Interviewer: The target is a bacterial methylated-DNA--protein-cysteine methyltransferase: MACARQLKEYFDGTRRHFDLPLGPRGTEFQLRVWEALTQIPYGQTRSYRDIALAIGKPTAVRAVGAANGRNPLPIVVPCHRVIGSDGSLTGFAGGLEAKTRLLQLEGSLI

The starting binder is an antibody Fv: VH: QVQLQESGPGLVKPSETLSLTCTVSGGSSSSSTYYYGWIRQPPGKGLEWIGSIFNGVSPNYNPSLKSRVTISVDTSKNQFSLKMNSMTAADTAVYYCAREEIRTDPLSLREPGEIELYWGQGTLVTVSS VL: QSALTQPPSVSGAPGQRVAISCTGSSADILGRNNVHWYQQLPRTAPKLLIYGNDKRPSGVPDRFSGSQSGTSASLVITGLQPEDEADYFCQSLDRSTFSPVFGTGTKVTVL

Here is the predicted structure of the unmutated complex.
């Protein structure tokens, strides 16, 4: 199973990009948010405002946060790489500890 | 120009609690993505990571120290702190604060940000009776 | 926690090349993670020298380079200069504890 194998490779440190056919279901707005998330490089973060700007909806920051939190494919669609403009770790279904560990795994220096 | 400066006592008695504060000054950035951390170095020895906290939320601690360490952030004061309980002579070290920042271009999600890491000058903490 | 081992010292004359090794005790320490390098000049705080195995932050001269293969990493200094006399530490992530770990440190002496 390709998804399980690629996730194992991600956690083993041998994979930084996923090559999977994705077809999540959602509203048009949610799909735009989730597509934007896939652009965030491994080991990097972006704010919810950055995502709102990238999808052409700069006033929709809270809605972006809600869409990020409803991501059906965590890790593969990297919702853990999005944080609040104040640095808060809101909007991650796996909880804040898991979000922090994923960011550490991806190469924070400290 | 970003600068970090540790403050706190240089002498702690055994079994007491160390409290250190790091004040961040200079430079402002559109990025607010920070890791705040503490690293120590016993005299003449190597570096030991104590712990860090991502923007004041979910801390991560060295497992050997976790039971007695707390790191917190006060963004309104541009400060973060270390509290370490039950100090012993083995805890004598220079204590460094550090802040990691990733600077990004908000117009380009795909472009990797620049990574910067700033350290304080360090403060010697001696544990002695 | 000496999960990353470095030689205690290396030396070279001005203009020469020196290399510092960093060896992980397991793939969970070094092999699955990027390696970072720090320079610590005498009586100063460490400074980031290399991150992500081979990337130089702004202001770090190109005579410093890094590489990683297997459970080993290397920092190379070419054109050695007197100001390069310092302690050098590697760093990686211990995946079993999600903790950054530093190497044992190497003193570079310029002859």
């Amino acid at each position: 199973m390709a998804c399980a194998r690629q996730l194992k490779e991600y956690f083993d440190g041998t994979r930084r990009h996923f090559d999977l056919p994705l077809g999540p279901r959602g509203t048009e707005f949610q799909l735009r948010v989730w597509e934007a998330l896939t652009q965030i490089p491994y080991g990097q973060t972006r704010s919810y405002r950055d995502i709102a700007l990238a999808i052409g909806k700069p006033t929709a920051v809270r809605a972006v946060g809600a869409a990020n939190g409803r991501n059906p494919l965590p890790i593969v669609v990297p919702c853990h790489r999005v944080i609040g403009s104040d640095g808060s770790l809101t909007g991650f279904a796996g909880g804040l500890e898991a979000k922090t560990r994923l960011l550490q795994l991806e190469g924070s220096l400290i | 120009q970003v600068q970090l400066q540790e403050s706190g006592p240089g002498l702690v008695k055994p079994s007491e609690t160390l409290s250190l504060t790091c004040t961040v000054s200079g430079g402002s950035s559109s990025s607010s993505t920070y890791y705040y951390g503490w690293i120590r170095q016993p005299p003449g020895k190597g570096l030991e990571w104590i712990g860090s906290i991502f923007n004041g939320v979910s801390p991560n601690y060295n497992p050997s120290l976790k039971s007695r360490v707390t790191i917190s952030v006060d963004t309104s004061k541009n400060q973060f702190s270390l509290k370490m309980n039950s100090m012993t002579a083995a805890d004598t070290a220079v204590y460094y604060c550090a802040r990691e920042e990733i600077r990004t271009d908000p117009l380009s999600l795909r472009e990797p940000g620049e990574i910067e890491l700033y350290w304080g000058q360090g403060t010697l903490v001696t544990v002695s009776s | 926690q000496s999960a990353l081992t470095q030689p205690p010292s290396v030396s070279g004359a001005p203009g020469q090349r020196v290399a510092i090794s960093c060896t992980g005790s397991s793939a969970d320490i070094l092999g699955r993670n990027n390696v970072h390098w720090y320079q610590q000049l005498p009586r100063t705080a460490p400074k980031l020298l290399i991150y992500g195995n081979d990337k130089r932050p702004s202001g770090v001269p190109d005579r410093f380079s890094g590489s990683q293969s297997g459970t080993s990493a290397s920092l190379v200094i070419t054109g050695l200069q007197p100001e390069d006399e310092a302690d050098y530490f590697c760093q990686s992530l211990d995946r079993s504890t999600f903790s950054p770990v530093f190497g044992t440190g190497t003193k570079v002496t310029v002859l």

Where do they meet?

Designer: All structures and binding effects here are computed predictions, not laboratory measurements. Numbering is sequential along each chain, and residues not marked heavy or light belong to the target. The target's tail, S108 to I110, lies between the two antibody chains. Heavy CDR3 reaches across Q39, Q44 and R46, heavy CDR2 meets G87 and L89, and the light loops cover D12, R16, R101 and L105.

Interviewer: Trial 1 combines heavy Y35S, heavy S52N, heavy P112N and light L93E. What happens?

Designer: The set is predicted to weaken binding greatly, so the start remains the running best. Originally, heavy Y35 rests against S108 and I110, and heavy S52 hydrogen-bonds to the I110 backbone, while the other two positions only graze the target. The variant has no reliable placement. A disturbed grip on the tail is plausible, but no mutation is isolated.

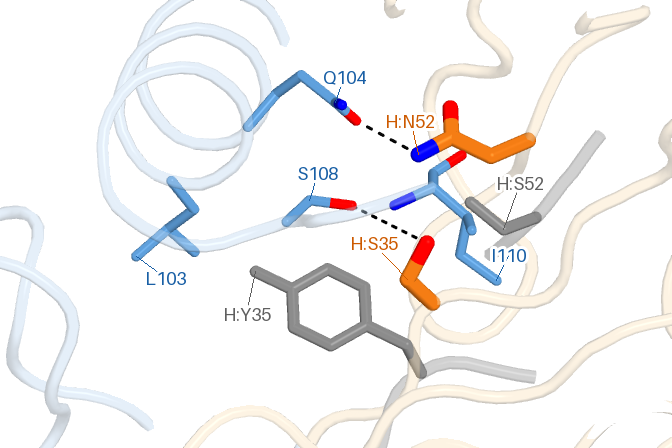
Heavy S52N and Y35S near target L103, Q104, S108 and I110, with old side chains gray, new ones orange and target residues blue. Only one of the repeated predictions is pictured each time, with dashes for its possible hydrogen bonds; the text follows the consensus of the predictions, so the two can differ.

Interviewer: What does heavy P112E do in trial 2?

Designer: The modelled interaction gets stronger, and this becomes the running best. The CDR3 proline only brushes P41 and Q44, whereas glutamate settles against both. Elsewhere, the backbone of light F98 gains a hydrogen bond to Q104. No salt bridge appears for the glutamate, so its reach or a freer backbone may matter more than its charge.

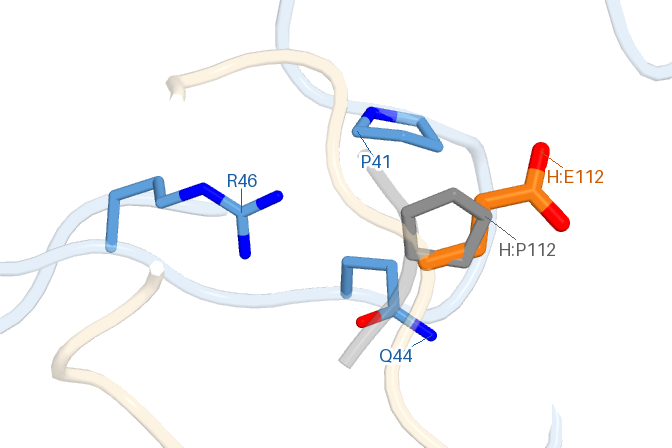
Heavy P112E beside target P41, Q44 and R46.

Interviewer: And heavy R103D in trial 3?

Designer: Predicted binding weakens sharply, and the mutation is dropped. The arginine hardly meets T45 and R46, while aspartate contacts Q44 and forms a backbone hydrogen bond with T45. However, heavy L109 loses its packing with A36 and Q39 and its backbone bond to R46. The local gain seems to cost the fit further along CDR3.

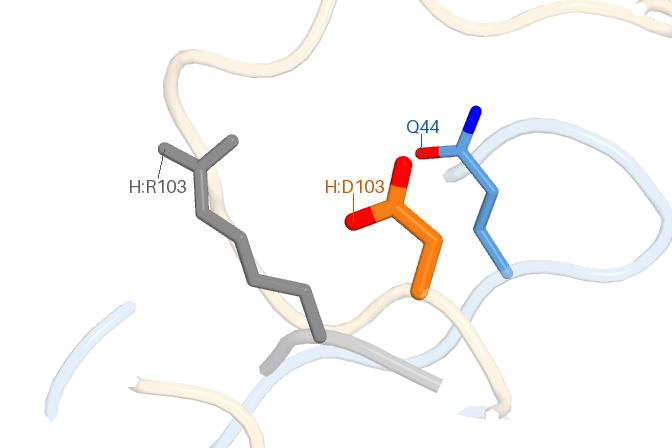
Heavy R103D beside target Q44.

Interviewer: Trial 4 brings heavy I102P, heavy E112P, light R32G and light R95L. How does it fare?

Designer: The modelled interaction gets much weaker, so none is kept. The mutations remove the side chains behind the light R32 salt bridge to D12, the light R95 contacts with F11 and L105, and the heavy E112 packing. Proline at heavy 102, a marginal contact, could also constrain CDR3. Without a dependable pose, these causes cannot be separated.

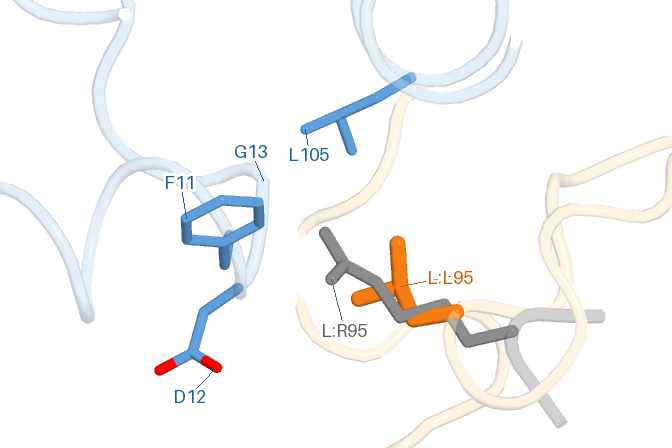
Light R95L near target F11, D12, G13 and L105.

Interviewer: What about heavy E112T in trial 5?

Designer: It is predicted to weaken binding severely, and glutamate stays. Threonine is shorter and branches close to the backbone, so it may miss P41 and Q44 or bend the loop differently. The complex is too uncertain to show either.

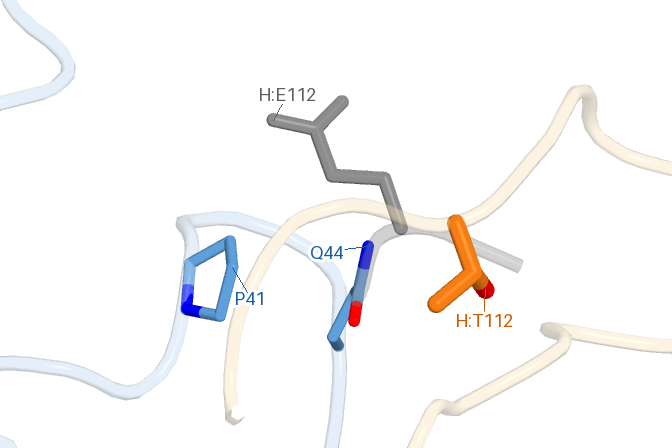
Heavy E112T beside target P41 and Q44.

Interviewer: Trial 6 pairs heavy Y35W with heavy P106V. What follows?

Designer: The pair is predicted to strengthen binding, and both enter the running best. In CDR1, tryptophan keeps tyrosine's contacts with S108 and I110, and its larger ring also reaches T100 and Q104. In CDR3, valine still lies against R46 and adds a backbone hydrogen bond to D50, plausibly through the amide hydrogen that proline lacks. Heavy F54 and heavy T104 gain packing too. Either mutation, or both, could be responsible.

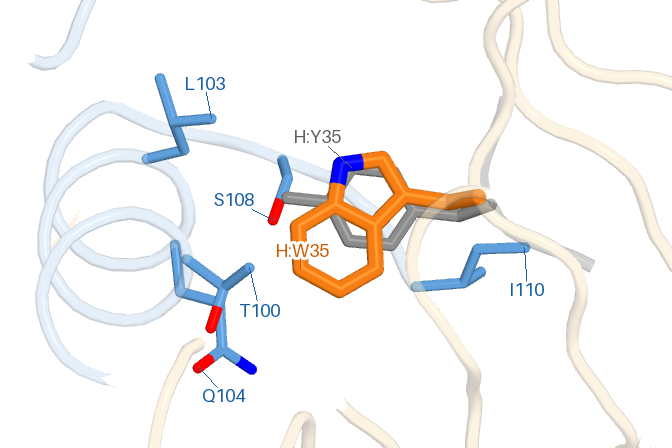
Heavy Y35W among target T100, L103, Q104, S108 and I110.

Interviewer: How do heavy R110I and heavy E112R do in trial 7?

Designer: Modelled binding is far weaker, so both are discarded. Heavy R110 leans on Q39 and heavy E112 on P41, but neither replacement holds a lasting contact. Heavy L109 also comes away from A36 and Q39. A new hydrogen bond from heavy N60 to Q104 apparently cannot offset a looser CDR3.

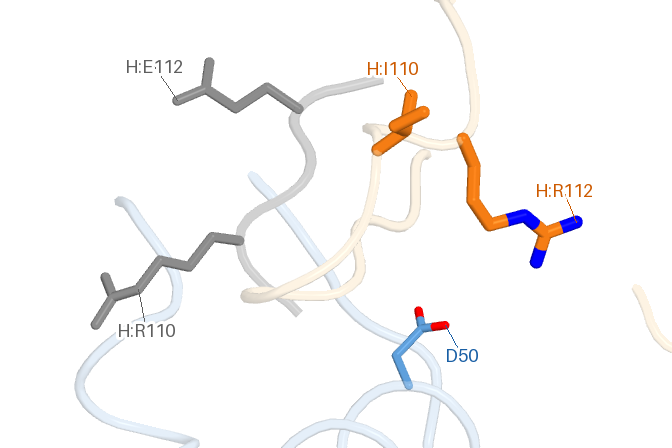
Heavy R110I and E112R with target D50, the old binder overlaid on the new pose.

Interviewer: Trial 8 makes heavy V57I and heavy E112G. What is the result?

Designer: The modelled interaction gets weaker, and the running best stands. Heavy 57 in CDR2 merely trades a faint contact with L89 for one with L96. Glycine gives up P41, and the backbone bonds from heavy D105 and heavy V106 to D50 disappear, despite gains on the light chain. Extra CDR3 flexibility is a possible cause, though glycine is not tested alone.

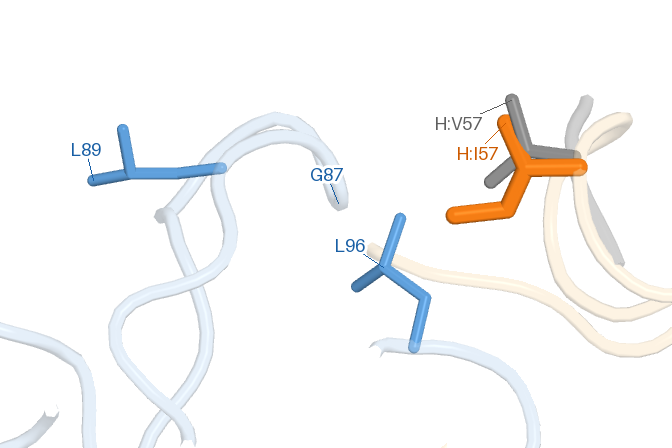
Heavy V57I near target G87, L89 and L96.

Interviewer: And trial 9, heavy W35Y with heavy N55D?

Designer: Together they are predicted to weaken binding greatly, and neither is adopted. Tyrosine still touches Q104, S108 and I110, but replaces packing against T100 with a hydrogen bond to its backbone. Aspartate loses asparagine's bond to the G87 backbone and sits loosely near D86, another acid. Either change could contribute.

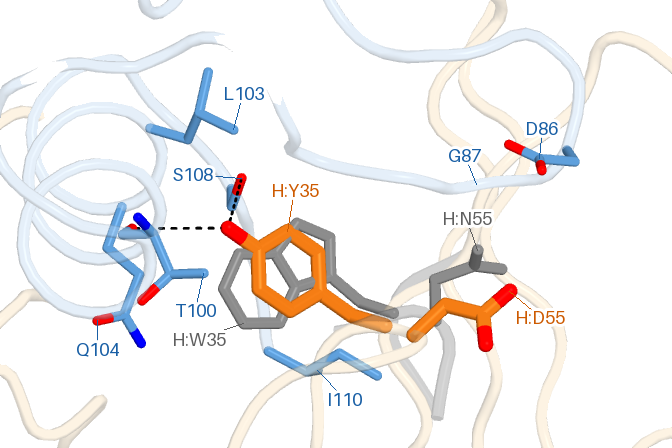
Heavy W35Y and N55D with target D86, G87, T100, Q104, S108 and I110.

Interviewer: Trial 10 combines heavy N55G, heavy D105I, heavy R110G and heavy I115T. Where does that lead?

Designer: To weaker predicted binding, so the set is left behind. The glycines lose contact with G87 and Q39. At heavy 105, isoleucine removes a negative charge close to D50, but the hydrogen bonds to S47 and D50 go too. Heavy 115 still touches the target's L109. The lost contacts may outweigh any relief from repulsion.

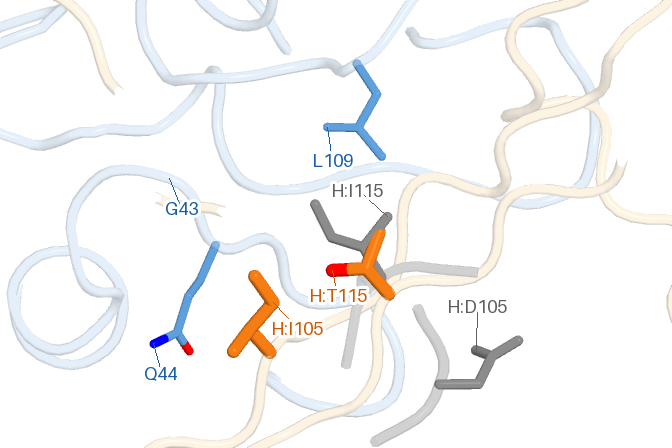
Heavy D105I and I115T with target G43, Q44 and L109, the old binder overlaid on the new pose.

Interviewer: What does light P100D do in trial 11?

Designer: The modelled interaction gets far weaker, and proline stays. Its ring in light CDR3 sits against I110. The variant has no trustworthy pose, but a charge probably suits that hydrophobic side chain poorly, and the loop may also need proline's rigidity.

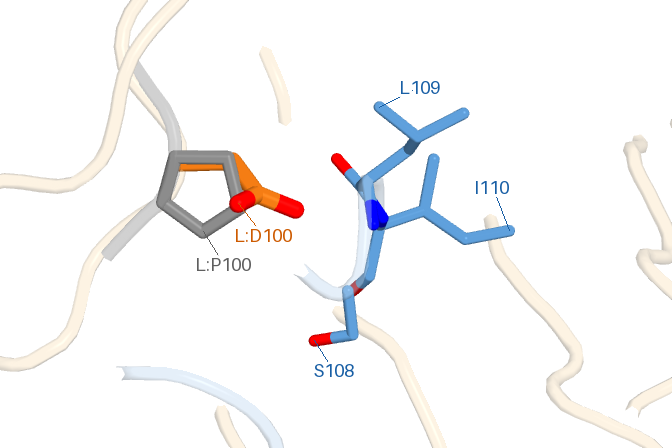
Light P100D near target S108, L109 and I110, the variant overlaid on the earlier design's pose.

Interviewer: And heavy S31R in trial 12?

Designer: Predicted binding is essentially unchanged, so the running best keeps serine. Neither residue at this CDR1 position engages the target consistently. Heavy F54 picks up contact with I83, without evident benefit.

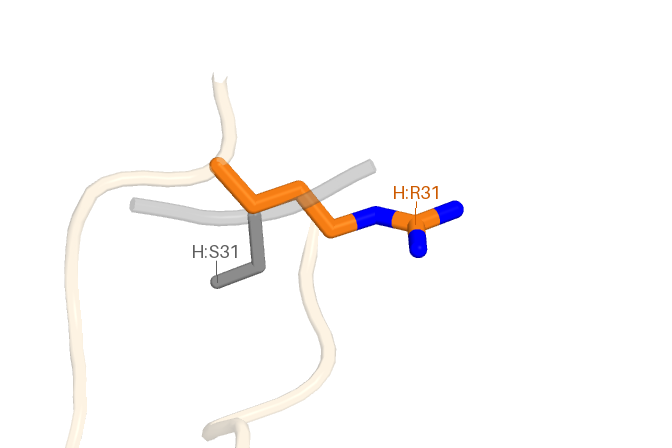
Heavy S31R, with no target residue near enough to draw.

Interviewer: Trial 13 is heavy R110F. How does it compare?

Designer: It is predicted to weaken binding by a wide margin, and arginine is retained. Arginine lies against Q39, whereas phenylalanine only skims Q39, P41 and R46. The heavy D105 backbone bond to D50 and the heavy T104 contact with I83 also vanish. A flexible, polar side chain seems to suit this glutamine better than a rigid ring.

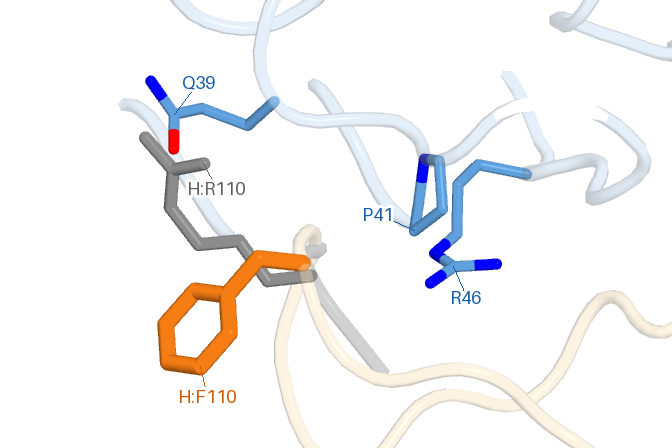
Heavy R110F near target Q39, P41 and R46.

Interviewer: Trial 14 brings heavy S31R, heavy N55D, light G31N and light R95L. What happens?

Designer: The modelled interaction gets stronger, and all four join the running best. Heavy R31 now hydrogen-bonds to S85, while heavy D55 lets go of G87. Light N31 bonds to the L105 backbone, where glycine only grazed D12 and T14. Light L95 exchanges F11 and L105 for D12, and light R32 and light N33 gain backbone bonds with G13.

A resettled light CDR1 may outweigh the losses, which include the light N34 bond to R16. Light G31N is the only mutation not tried before, but it cannot take sole credit, since the others may act differently in this combination.

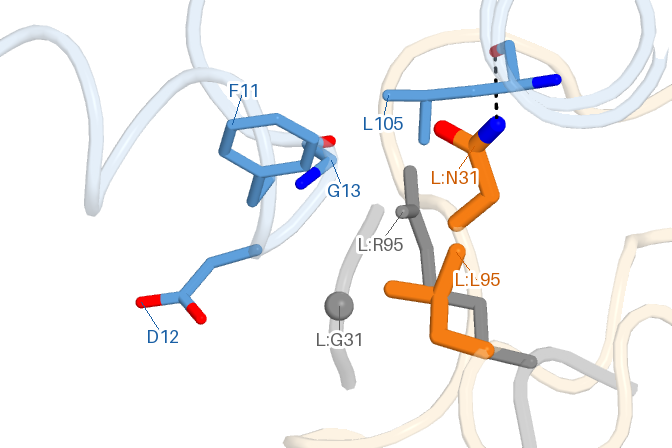
Light R95L and G31N near target F11, D12, G13 and L105.

Interviewer: What about light F98L in trial 15?

Designer: Binding is predicted to weaken, so phenylalanine stays. This CDR3 residue contacts R101 and Q104, with a backbone hydrogen bond to Q104, and leucine keeps only R101. Heavy CDR1 gains contacts with D86, but heavy L109 loses A36 and Q39. The smaller side chain probably covers this helix less well.

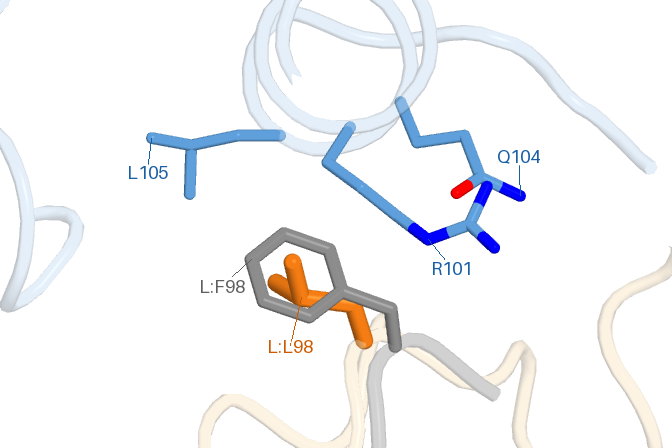
Light F98L beside target R101, Q104 and L105.

Interviewer: Trial 16 combines heavy R103K, heavy V106F, light L93H and light F98M. How does it fare?

Designer: The modelled interaction gets weaker, and none is carried forward. Heavy K103 keeps the backbone bond to T45, and heavy F106 still meets R46. Light H93 adds bonds to the Q104 and S108 backbones, while light M98 keeps R101 and trades Q104 for F11 and L105. Elsewhere, heavy L109 loses D50, and light CDR1 loses bonds to G13 and L105. These mixed changes do not clearly explain the result.

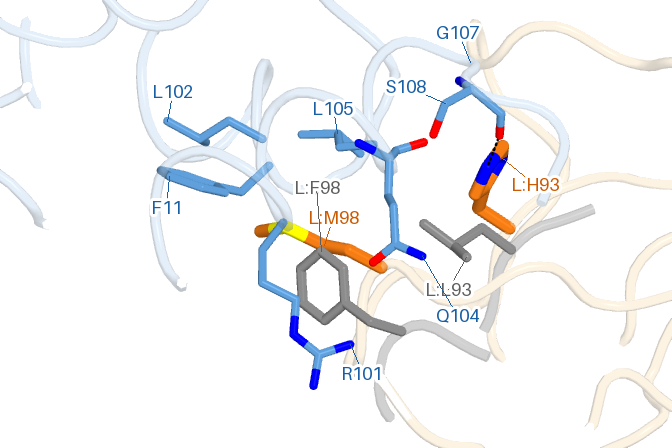
Light F98M and L93H among target F11, R101, Q104, L105 and S108.

Interviewer: Which design is best overall?

Designer: The one from trial 14: VH: QVQLQESGPGLVKPSETLSLTCTVSGGSSSRSTYWYGWIRQPPGKGLEWIGSIFDGVSPNYNPSLKSRVTISVDTSKNQFSLKMNSMTAADTAVYYCAREEIRTDVLSLREEGEIELYWGQGTLVTVSS VL: QSALTQPPSVSGAPGQRVAISCTGSSADILNRNNVHWYQQLPRTAPKLLIYGNDKRPSGVPDRFSGSQSGTSASLVITGLQPEDEADYFCQSLDLSTFSPVFGTGTKVTVL

It carries heavy S31R, Y35W, N55D, P106V and P112E, plus light G31N and R95L. It is predicted to bind far more strongly than the start, with moderate confidence in the modelled interface.

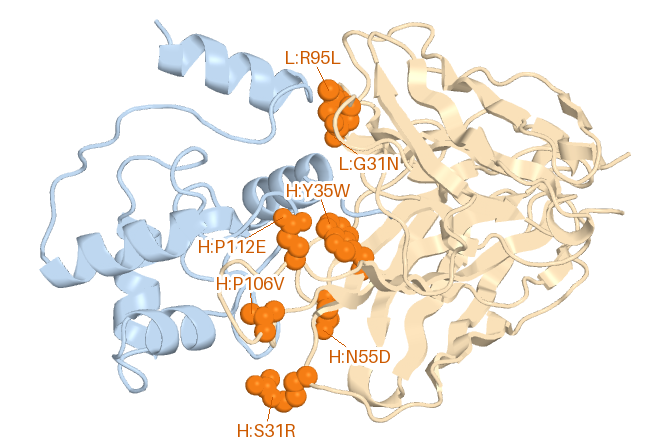
The whole final complex, with the target pale blue, the binder pale orange and side chains that differ from the start as orange spheres.

Interviewer: What does this target want from a binder?

Designer: The predictions favor a largely hydrophobic cradle for the target's L109 and I110, built from heavy W35, heavy I115, heavy L117, light L48 and light P100. Heavy S52, heavy E100 and light Q91 supply hydrogen bonds to the tail's backbone. Large aromatics at heavy 35 and light 98 appear to suit the helix from T100 to Q104.

Along heavy CDR3, they favor arginine at heavy 103, arginine at heavy 110 against Q39, and glutamate at heavy 112 against P41 and Q44. Heavy L109 is never mutated, but it loses contacts in several variants with weaker predicted binding. Valine at heavy 106 and a hydrogen-bonding asparagine at light 31 have support only in combinations.

The changes to avoid are aspartate at light 100 or heavy 103, phenylalanine at heavy 110, threonine at heavy 112 and leucine at light 98. More generally, the predictions favor preserving the fit of heavy CDR3 over adding a local contact at its expense.